# Reading a Nanobody Interface Through Its Swaps: A PqqD Family Target

The target is a PqqD family protein from Candidatus Methanodesulfokores washburnensis, and the binder is a nanobody. Residues are numbered sequentially along each chain as shown.

Target sequence: MMRVKPKLREDHMQDALYIFDEETGYIFELNSTAALIWDMIKEGLSEEEIFKKLREIFGEDDSKIMSDLDNFIRKLLEYHLITKE

Starting nanobody sequence: DVQLVESGGGLVHPGGSLRLSCAASGRTSSINAVGWFRQAPGKDREFVAAIVLRVSITYYADSVQGRFTISRDNDKNSVYLQMNSLKPEDTAVYYCAALLPPGRLNDPDAYDYWGRGTQVTVSS

Co-folded model of the target and the binder:
Amino acid sequence: MMRVKPKLREDHMQDALYIFDEETGYIFELNSTAALIWDMIKEGLSEEEIFKKLREIFGEDDSKIMSDLDNFIRKLLEYHLITKE
Amino acid sequence: DVQLVESGGGLVHPGGSLRLSCAASGRTSSINAVGWFRQAPGKDREFVAAIVLRVSITYYADSVQGRFTISRDNDKNSVYLQMNSLKPEDTAVYYCAALLPPGRLNDPDAYDYWGRGTQVTVSS
């Protein structure tokens, strides 16, 4: 189960979501797709559930969607923006 | 390419105020954030404040929180550092820097372009 780090500052623009971690000083810019994944993690969806939603929305190649999703989650874990289990 | 020029440094008594300016030119639309750093003689360059240009995010070092204010003008070509309640410990060369890719606002290694610096001296 993935959970977002508490106390992150989020600011929405039309084409991006900005996330600022005041503890580390990191500013992140998430494009529209990344922002959508972020919101699904906040809602408590599993990686498999997120994959299914992305497939419904974009209709792209399953391996590309899965690879992009896995890479994005890995980066969120690396920067400690989320925790897993 | 981006050029940054600081101005507004000078000599001021303790408790006084100065306003630093950072004028950006070149491909300024690629700048994500502008940061202010300072370096005192014999010390490492330290973070002072940063502003993310597309959103209303500002970030300050603990040592200046409540005394310094970072801001920008409406055309986004200039960033200001208002320094109030200045102390002798604030004496340093102040540099502005531009962050192009997203990254750590308080890490000087994350900034791609730097100004030449402006001296601030707080002395009685």

Every structure here is computed, and every reported rise, fall or lack of change in binding is a computational estimate, not a measurement.

## Round 1: Tyr59→Arg and Gly103→Phe

The first parent, meaning the best design so far, was the starting nanobody. Its Tyr59, in CDR2, lay against the target's Phe20 and Gly25 and hydrogen-bonded through its side chain to the backbone of Glu22. Gly103, in CDR3, paired backbone to backbone with the target's Ile27. With both residues swapped, predicted binding was greatly reduced, and the parent stayed. The model could not place either new side chain with confidence. Arginine gives up tyrosine's aromatic ring, and phenylalanine adds bulk where there was none; either may have hurt, and this pair cannot say which.

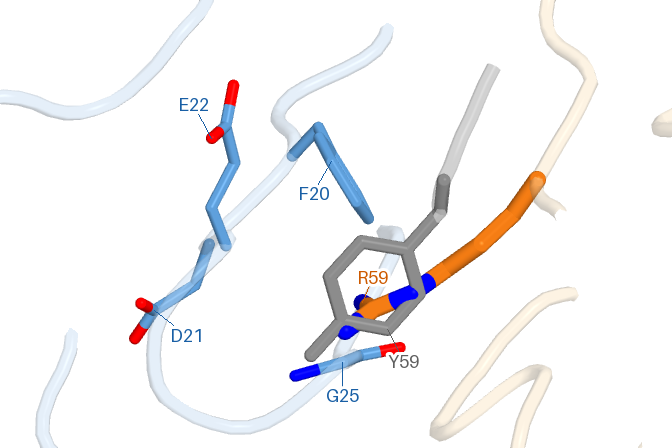
Tyr59→Arg on the binder, near target residues Phe20, Glu22 and Gly25; the old side chain is gray, the new one orange and the target's residues blue. Each close-up shows one of several predicted models, with close polar atoms joined by dashes; only those that persist from model to model count as bonds in the text.

## Round 2: Ser56→Gly, Ile57→Arg, Tyr59→Leu and Asn106→Glu

Three of these swaps fell in CDR2. Ser56 made a hydrogen bond from its backbone to the target's Arg9, Ile57 rested on Arg9 and Phe20, and Tyr59 held the contacts described above. In CDR3, Asn106 only grazed the target's Thr24 and Gly25. The variant was inferior to the parent by the score, so none of the four was kept. No new contact could be assigned reliably. One plausible cause is Arg57, which would bring a positive charge up to the target's own Arg9, but the swaps were not separated.

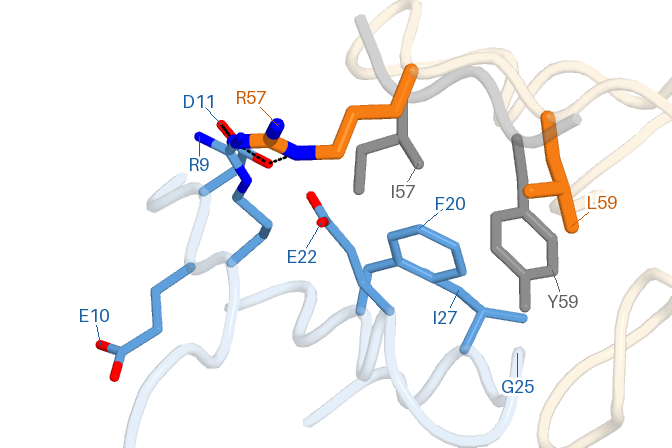
Ile57→Arg and Tyr59→Leu on the binder, near target residues Arg9, Phe20 and Glu22.

## Round 3: Asn32→Ile

Asn32, in CDR1, made only slight contact with the target's Tyr18, Ile27 and Glu29. It was swapped alone. The variant scored above the parent and replaced it. In the model, Ile32 settled against the target's Tyr18 and Ile27. A greasy side chain probably suits these two neighbors better than a polar amide does, and because nothing else changed, the predicted gain belongs to this swap.

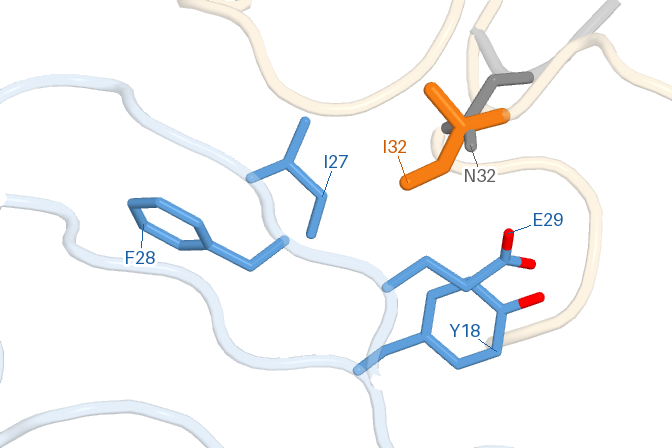
Asn32→Ile on the binder, near target residues Tyr18, Ile27 and Glu29.

## Round 4: Ile32→Leu and Pro101→Arg

The new Ile32 touched the target's Tyr18 and Ile27, while Pro101, in CDR3, just brushed Glu29. Together, the two swaps were predicted to strengthen binding, and both were carried forward. The modelled contacts do not explain why. Leu32 kept Tyr18 but lost Ile27, Arg101 formed no lasting contact, and elsewhere Val52 let go of Tyr18 and Arg104 of Gly25. A positive charge in the neighborhood of the target's Glu29 may help, though that is only an inference.

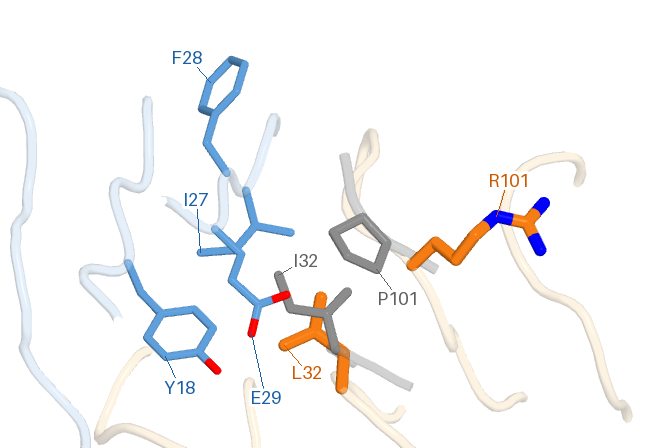
Ile32→Leu and Pro101→Arg on the binder, near target residues Tyr18, Ile27 and Glu29.

## Round 5: Ser29→Phe, Leu99→Arg, Leu100→Pro and Asp112→Arg

These positions sat at the margins: Ser29 in CDR1, the others in CDR3. Only Leu99 came near the target, lightly meeting Ile27. Predicted binding was improved, and all four swaps joined the parent. Yet none of the new residues held a steady contact, and Tyr59 lost its hydrogen bond to the backbone of Glu22. Contacts therefore leave the gain unexplained. Two added arginines and one lost aspartate make the binder more positive, which may favor a target rich in acidic residues.

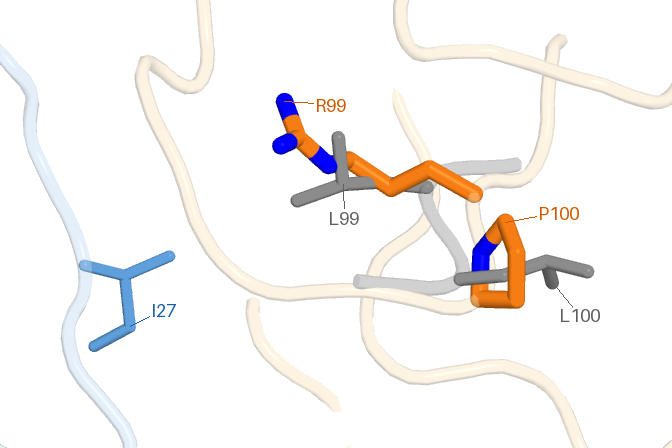
Leu99→Arg and Leu100→Pro on the binder, near target residue Ile27.

## Round 6: Val52→Ile and Arg104→Asn

Val52, in CDR2, touched the target's Ile27. Arg104, in CDR3, lay against Tyr26 and used its side chain to hydrogen-bond to the backbone of Thr24. By the score, the double variant was far inferior to the parent, which was retained. Ile52 still met Ile27, and Asn104 still met Tyr26, but the hydrogen bond to Thr24 was gone. Asparagine is shorter than arginine and uncharged, so the loss at 104 is the likelier cause, though not a proven one.

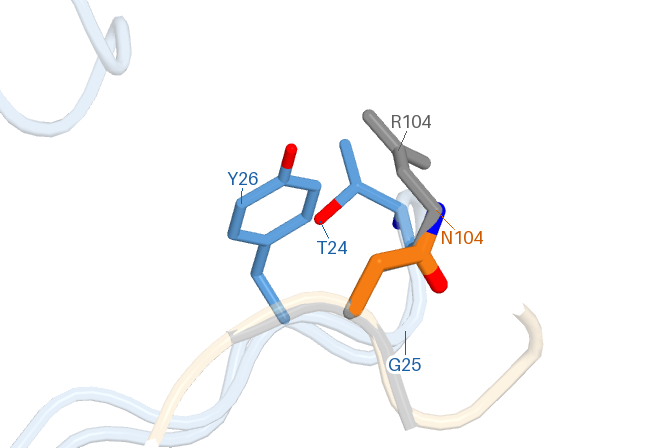
Arg104→Asn on the binder, near target residues Thr24 and Tyr26.

## Round 7: Ile57→Asn, Gly103→Pro, Arg104→Gln and Leu105→Met

Here one CDR2 swap joined three consecutive ones in CDR3. Ile57 covered the target's Arg9 and Phe20; Gly103 paired with the backbone of Ile27; Arg104 held Thr24 and Tyr26; and Leu105 touched Phe20 and Ile27 while pairing backbone to backbone with Gly25. The variant scored far below the parent and was dropped. Its placement was too uncertain to read contacts from. Proline is rigid and lacks a backbone N–H, so it may have disturbed the pairing at 103, but any of the four could have contributed.

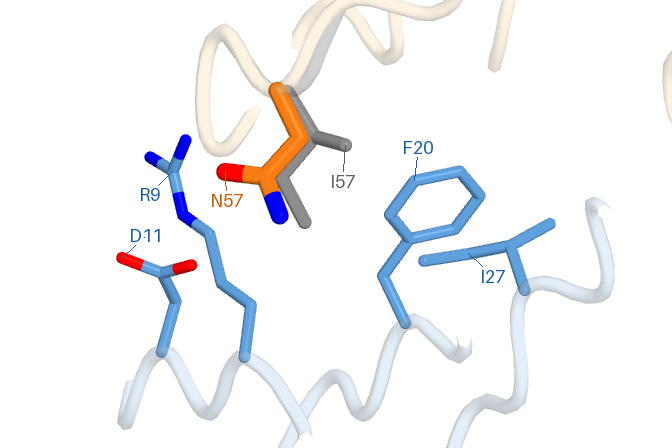
Ile57→Asn on the binder, laid onto the earlier design's pose, near target residues Arg9 and Phe20.

## Round 8: Val52→Ile, Pro100→Gly, Pro102→Gly and Gly103→Arg

Val52 and Gly103 both met the target's Ile27, the first by side chain and the second by backbone. Pro102 rested on Phe28, and Pro100 had no steady contact. This set was predicted to weaken binding severely, leaving the parent in place. No trustworthy pose emerged. Glycine at 102 has no side chain to cover Phe28, and that may be part of the loss, alongside the large arginine at 103.

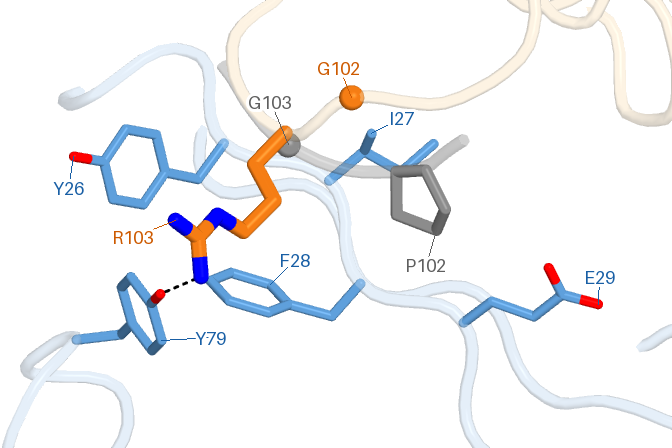
Pro102→Gly and Gly103→Arg on the binder, near target residues Ile27 and Phe28.

## Round 9: Arg54→His, Ser56→Gln, Tyr59→Asn and Leu105→Asn

In this parent, Arg54 formed a salt bridge with the target's Asp15, hydrogen-bonded to Tyr18 and lay along Met13. Ser56 made glancing contact with Arg9, Tyr59 covered Phe20 and Gly25, and Leu105 kept its contacts with Phe20, Gly25 and Ile27. Predicted binding fell sharply, and the parent survived. The model offered no dependable position for the new residues. Asparagine at 59 and 105 puts polar groups against Phe20, a probable but unseparated source of trouble.

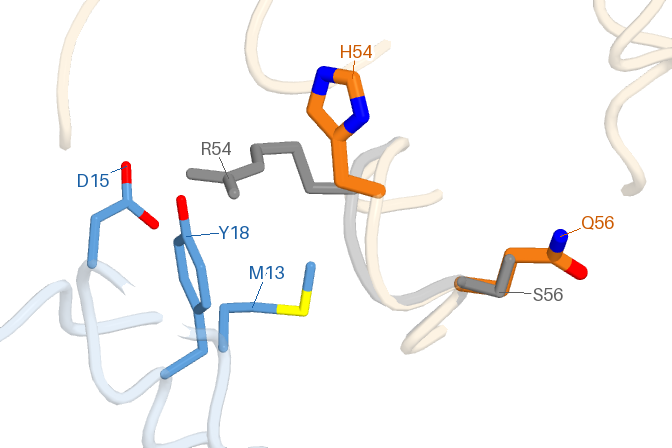
Arg54→His and Ser56→Gln on the binder, laid onto the earlier design's pose, near target residues Met13, Asp15 and Tyr18.

## Round 10: Arg54→Tyr, Ile57→Phe, Tyr59→Ile and Leu105→Arg

The same Arg54, Tyr59 and Leu105 contacts were at stake, along with Ile57's hold on the target's Arg9 and Phe20. The parent remained, since the variant scored far below it. Again, the interface could not be modelled reliably. Tyrosine at 54 lacks the positive charge that faced Asp15, and arginine at 105 brings a charge to a greasy site; both are reasonable suspects.

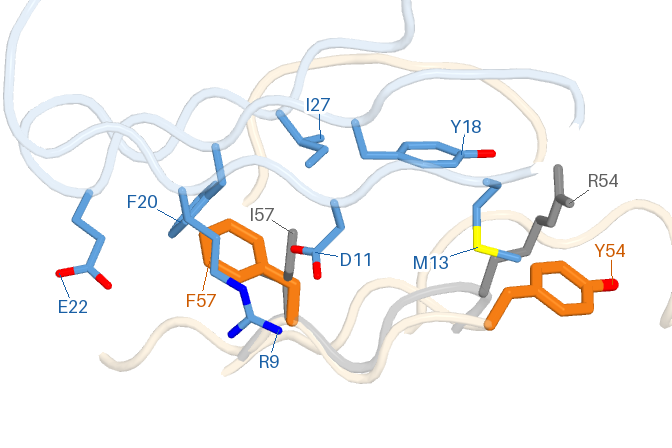
Arg54→Tyr and Ile57→Phe on the binder, laid onto the earlier design's pose, near target residues Arg9, Asp15, Tyr18 and Phe20.

## Round 11: Arg104→Tyr and Leu105→Phe

These CDR3 neighbors divided the work: Arg104 reached the backbone of the target's Thr24 and lay on Tyr26, while Leu105 covered Phe20 and Ile27 and paired with Gly25. Swapping both made the design far inferior by the score, so neither was kept. Their new contacts remained unresolved. Phenylalanine is greasy like leucine but larger, so size may matter at 105; this pair alone cannot settle it.

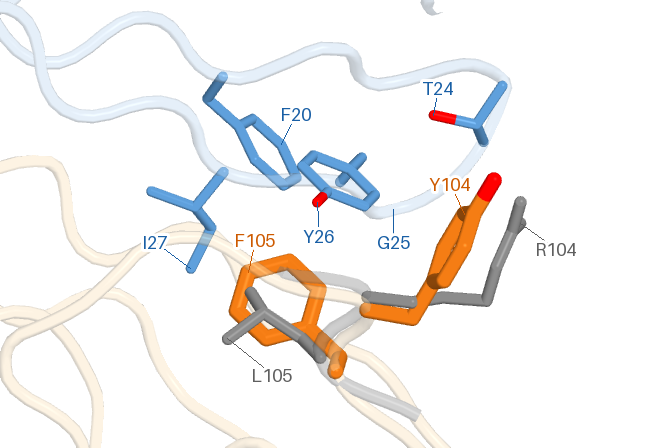
Arg104→Tyr and Leu105→Phe on the binder, near target residues Phe20, Thr24, Tyr26 and Ile27.

## Round 12: Gly103→Phe

This swap had appeared in Round 1 with a partner; now it stood alone. Gly103 still paired backbone to backbone with the target's Ile27. Binding was predicted to weaken greatly, and glycine stayed. Phe103 had no reliable placement. With no other change to blame, the loss belongs to this swap, probably because a bulky ring does not fit where glycine had no side chain.

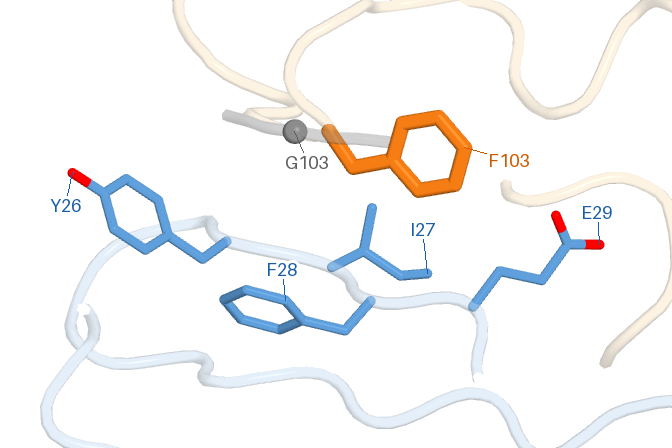
Gly103→Phe on the binder, near target residues Tyr26, Ile27 and Phe28.

## Round 13: Ile57→Leu, Tyr59→Val, Gly103→Leu and Leu105→Ile

All four replacements were greasy. They took over from Ile57 on the target's Arg9 and Phe20, Tyr59 on Phe20 and Gly25, Gly103 at Ile27, and Leu105 on Phe20, Gly25 and Ile27. The result scored far below the parent, which was kept. No contact could be read with confidence. Greasiness alone evidently did not preserve the predicted interface; added bulk at 103 is one likely reason.

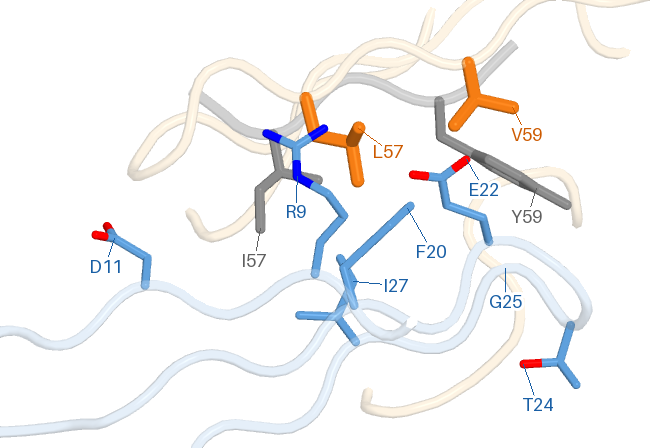
Ile57→Leu and Tyr59→Val on the binder, near target residues Arg9, Phe20 and Gly25.

## Round 14: Leu32→Val and Pro102→Arg

Leu32 touched the target's Tyr18, and Pro102 covered Phe28. Predicted binding was much reduced by the pair, and both original residues stayed. The new side chains could not be placed with assurance. Valine is smaller than leucine, and arginine trades a compact nonpolar surface for a charge beside Phe28. The latter is the larger chemical change, but the two effects were not separated.

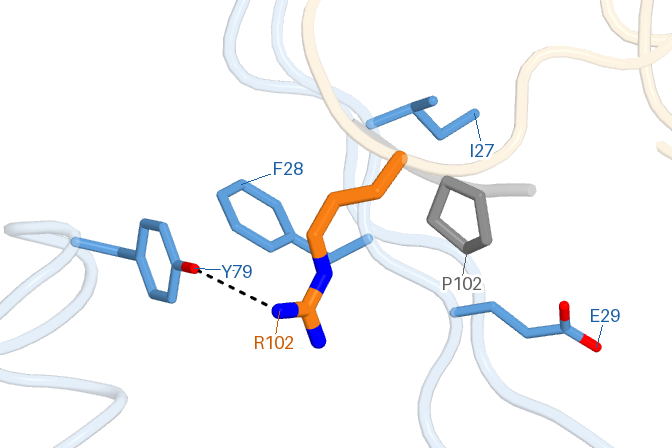
Pro102→Arg on the binder, near target residues Phe28 and Glu29.

## Round 15: Leu105→Phe

Leu105 was swapped by itself, with its contacts to the target's Phe20 and Ile27 and its backbone pairing with Gly25 all in play. The variant was far inferior to the parent by the score, and leucine remained. Phe105 gained no dependable pose. Since both side chains are greasy, the larger aromatic ring is the probable problem.

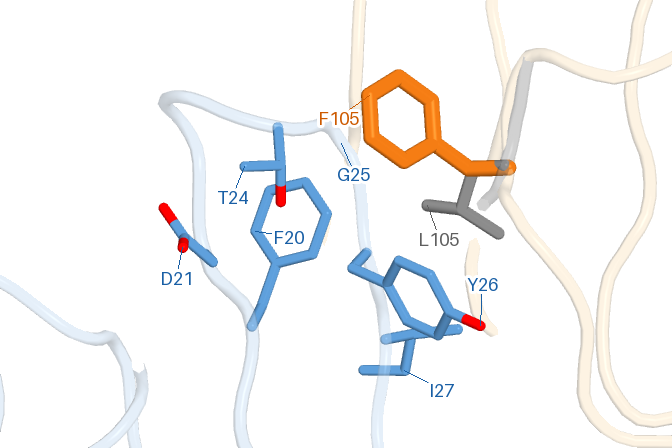
Leu105→Phe on the binder, laid onto the earlier design's pose, near target residues Phe20, Gly25 and Ile27.

## Round 16: Leu32→Met, Arg54→Lys, Thr58→Val and Gly103→Ser

Leu32 met the target's Tyr18; Arg54 engaged Met13, Asp15 and Tyr18; Thr58 skimmed Phe20; and Gly103 paired with Ile27. These milder swaps were still predicted to weaken binding greatly, and the parent stood. None of the new contacts was reliable. Lysine keeps the positive charge at 54, so charge there was not enough to rescue the set; which swap did the damage is unknown.

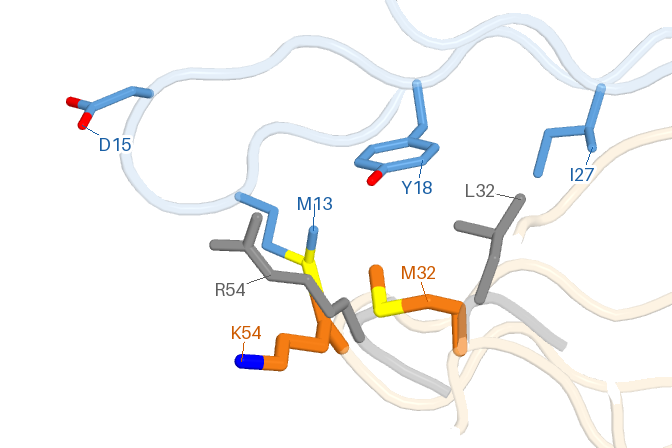
Leu32→Met and Arg54→Lys on the binder, near target residues Met13, Asp15 and Tyr18.

## The Resulting Design

The best design was the one from Round 5, which scored far above the start. It carries Ser29→Phe, Asn32→Leu, Leu99→Arg, Leu100→Pro, Pro101→Arg and Asp112→Arg. Its modelled interface is held with moderate confidence.

Final nanobody sequence: DVQLVESGGGLVHPGGSLRLSCAASGRTFSILAVGWFRQAPGKDREFVAAIVLRVSITYYADSVQGRFTISRDNDKNSVYLQMNSLKPEDTAVYYCAARPRPGRLNDPDAYRYWGRGTQVTVSS

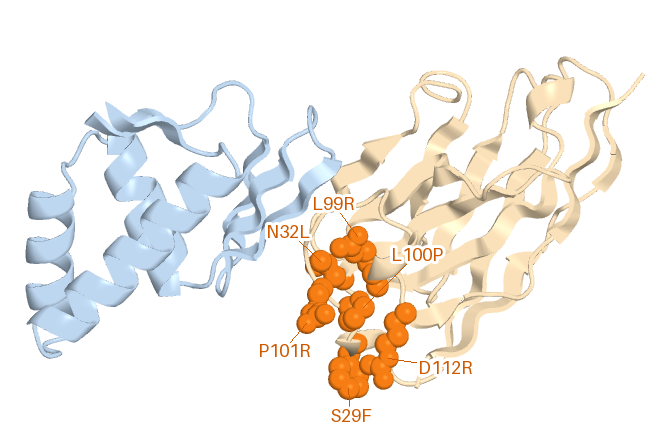
The whole final complex, with the target pale blue, the binder pale orange and the side chains that differ from the start shown as orange spheres.

## What This Target Wants from a Binder

The predictions favor a greasy side chain at binder position 32, facing the target's Tyr18. Isoleucine earned its gain over asparagine alone; leucine followed in a pair, while valine and methionine appeared only in losing combinations.

In CDR3, the clearest advice is to keep Gly103 and Leu105. Phenylalanine alone was predicted to be very costly at either. Nearby, Arg104 serves Thr24 and Tyr26, and Pro102 covers Phe28; their replacements always lost, but never alone.

In CDR2, the predictions favor keeping Arg54 for Asp15 and Tyr18, Ile57 for Arg9 and Phe20, and Tyr59 for Phe20 and Gly25. Each was replaced only in losing groups, so their individual importance remains uncertain. Val52 and Val55 also line the interface, but Val52 was tested only in company and Val55 not at all.

Finally, added positive charge at the CDR3 margins, at 99, 101 and 112, accompanied predicted gains, whereas arginine at the contact positions 57, 59, 102, 103 and 105 appeared only in losing sets. The predictions therefore favor placing charge around the greasy core, not within it.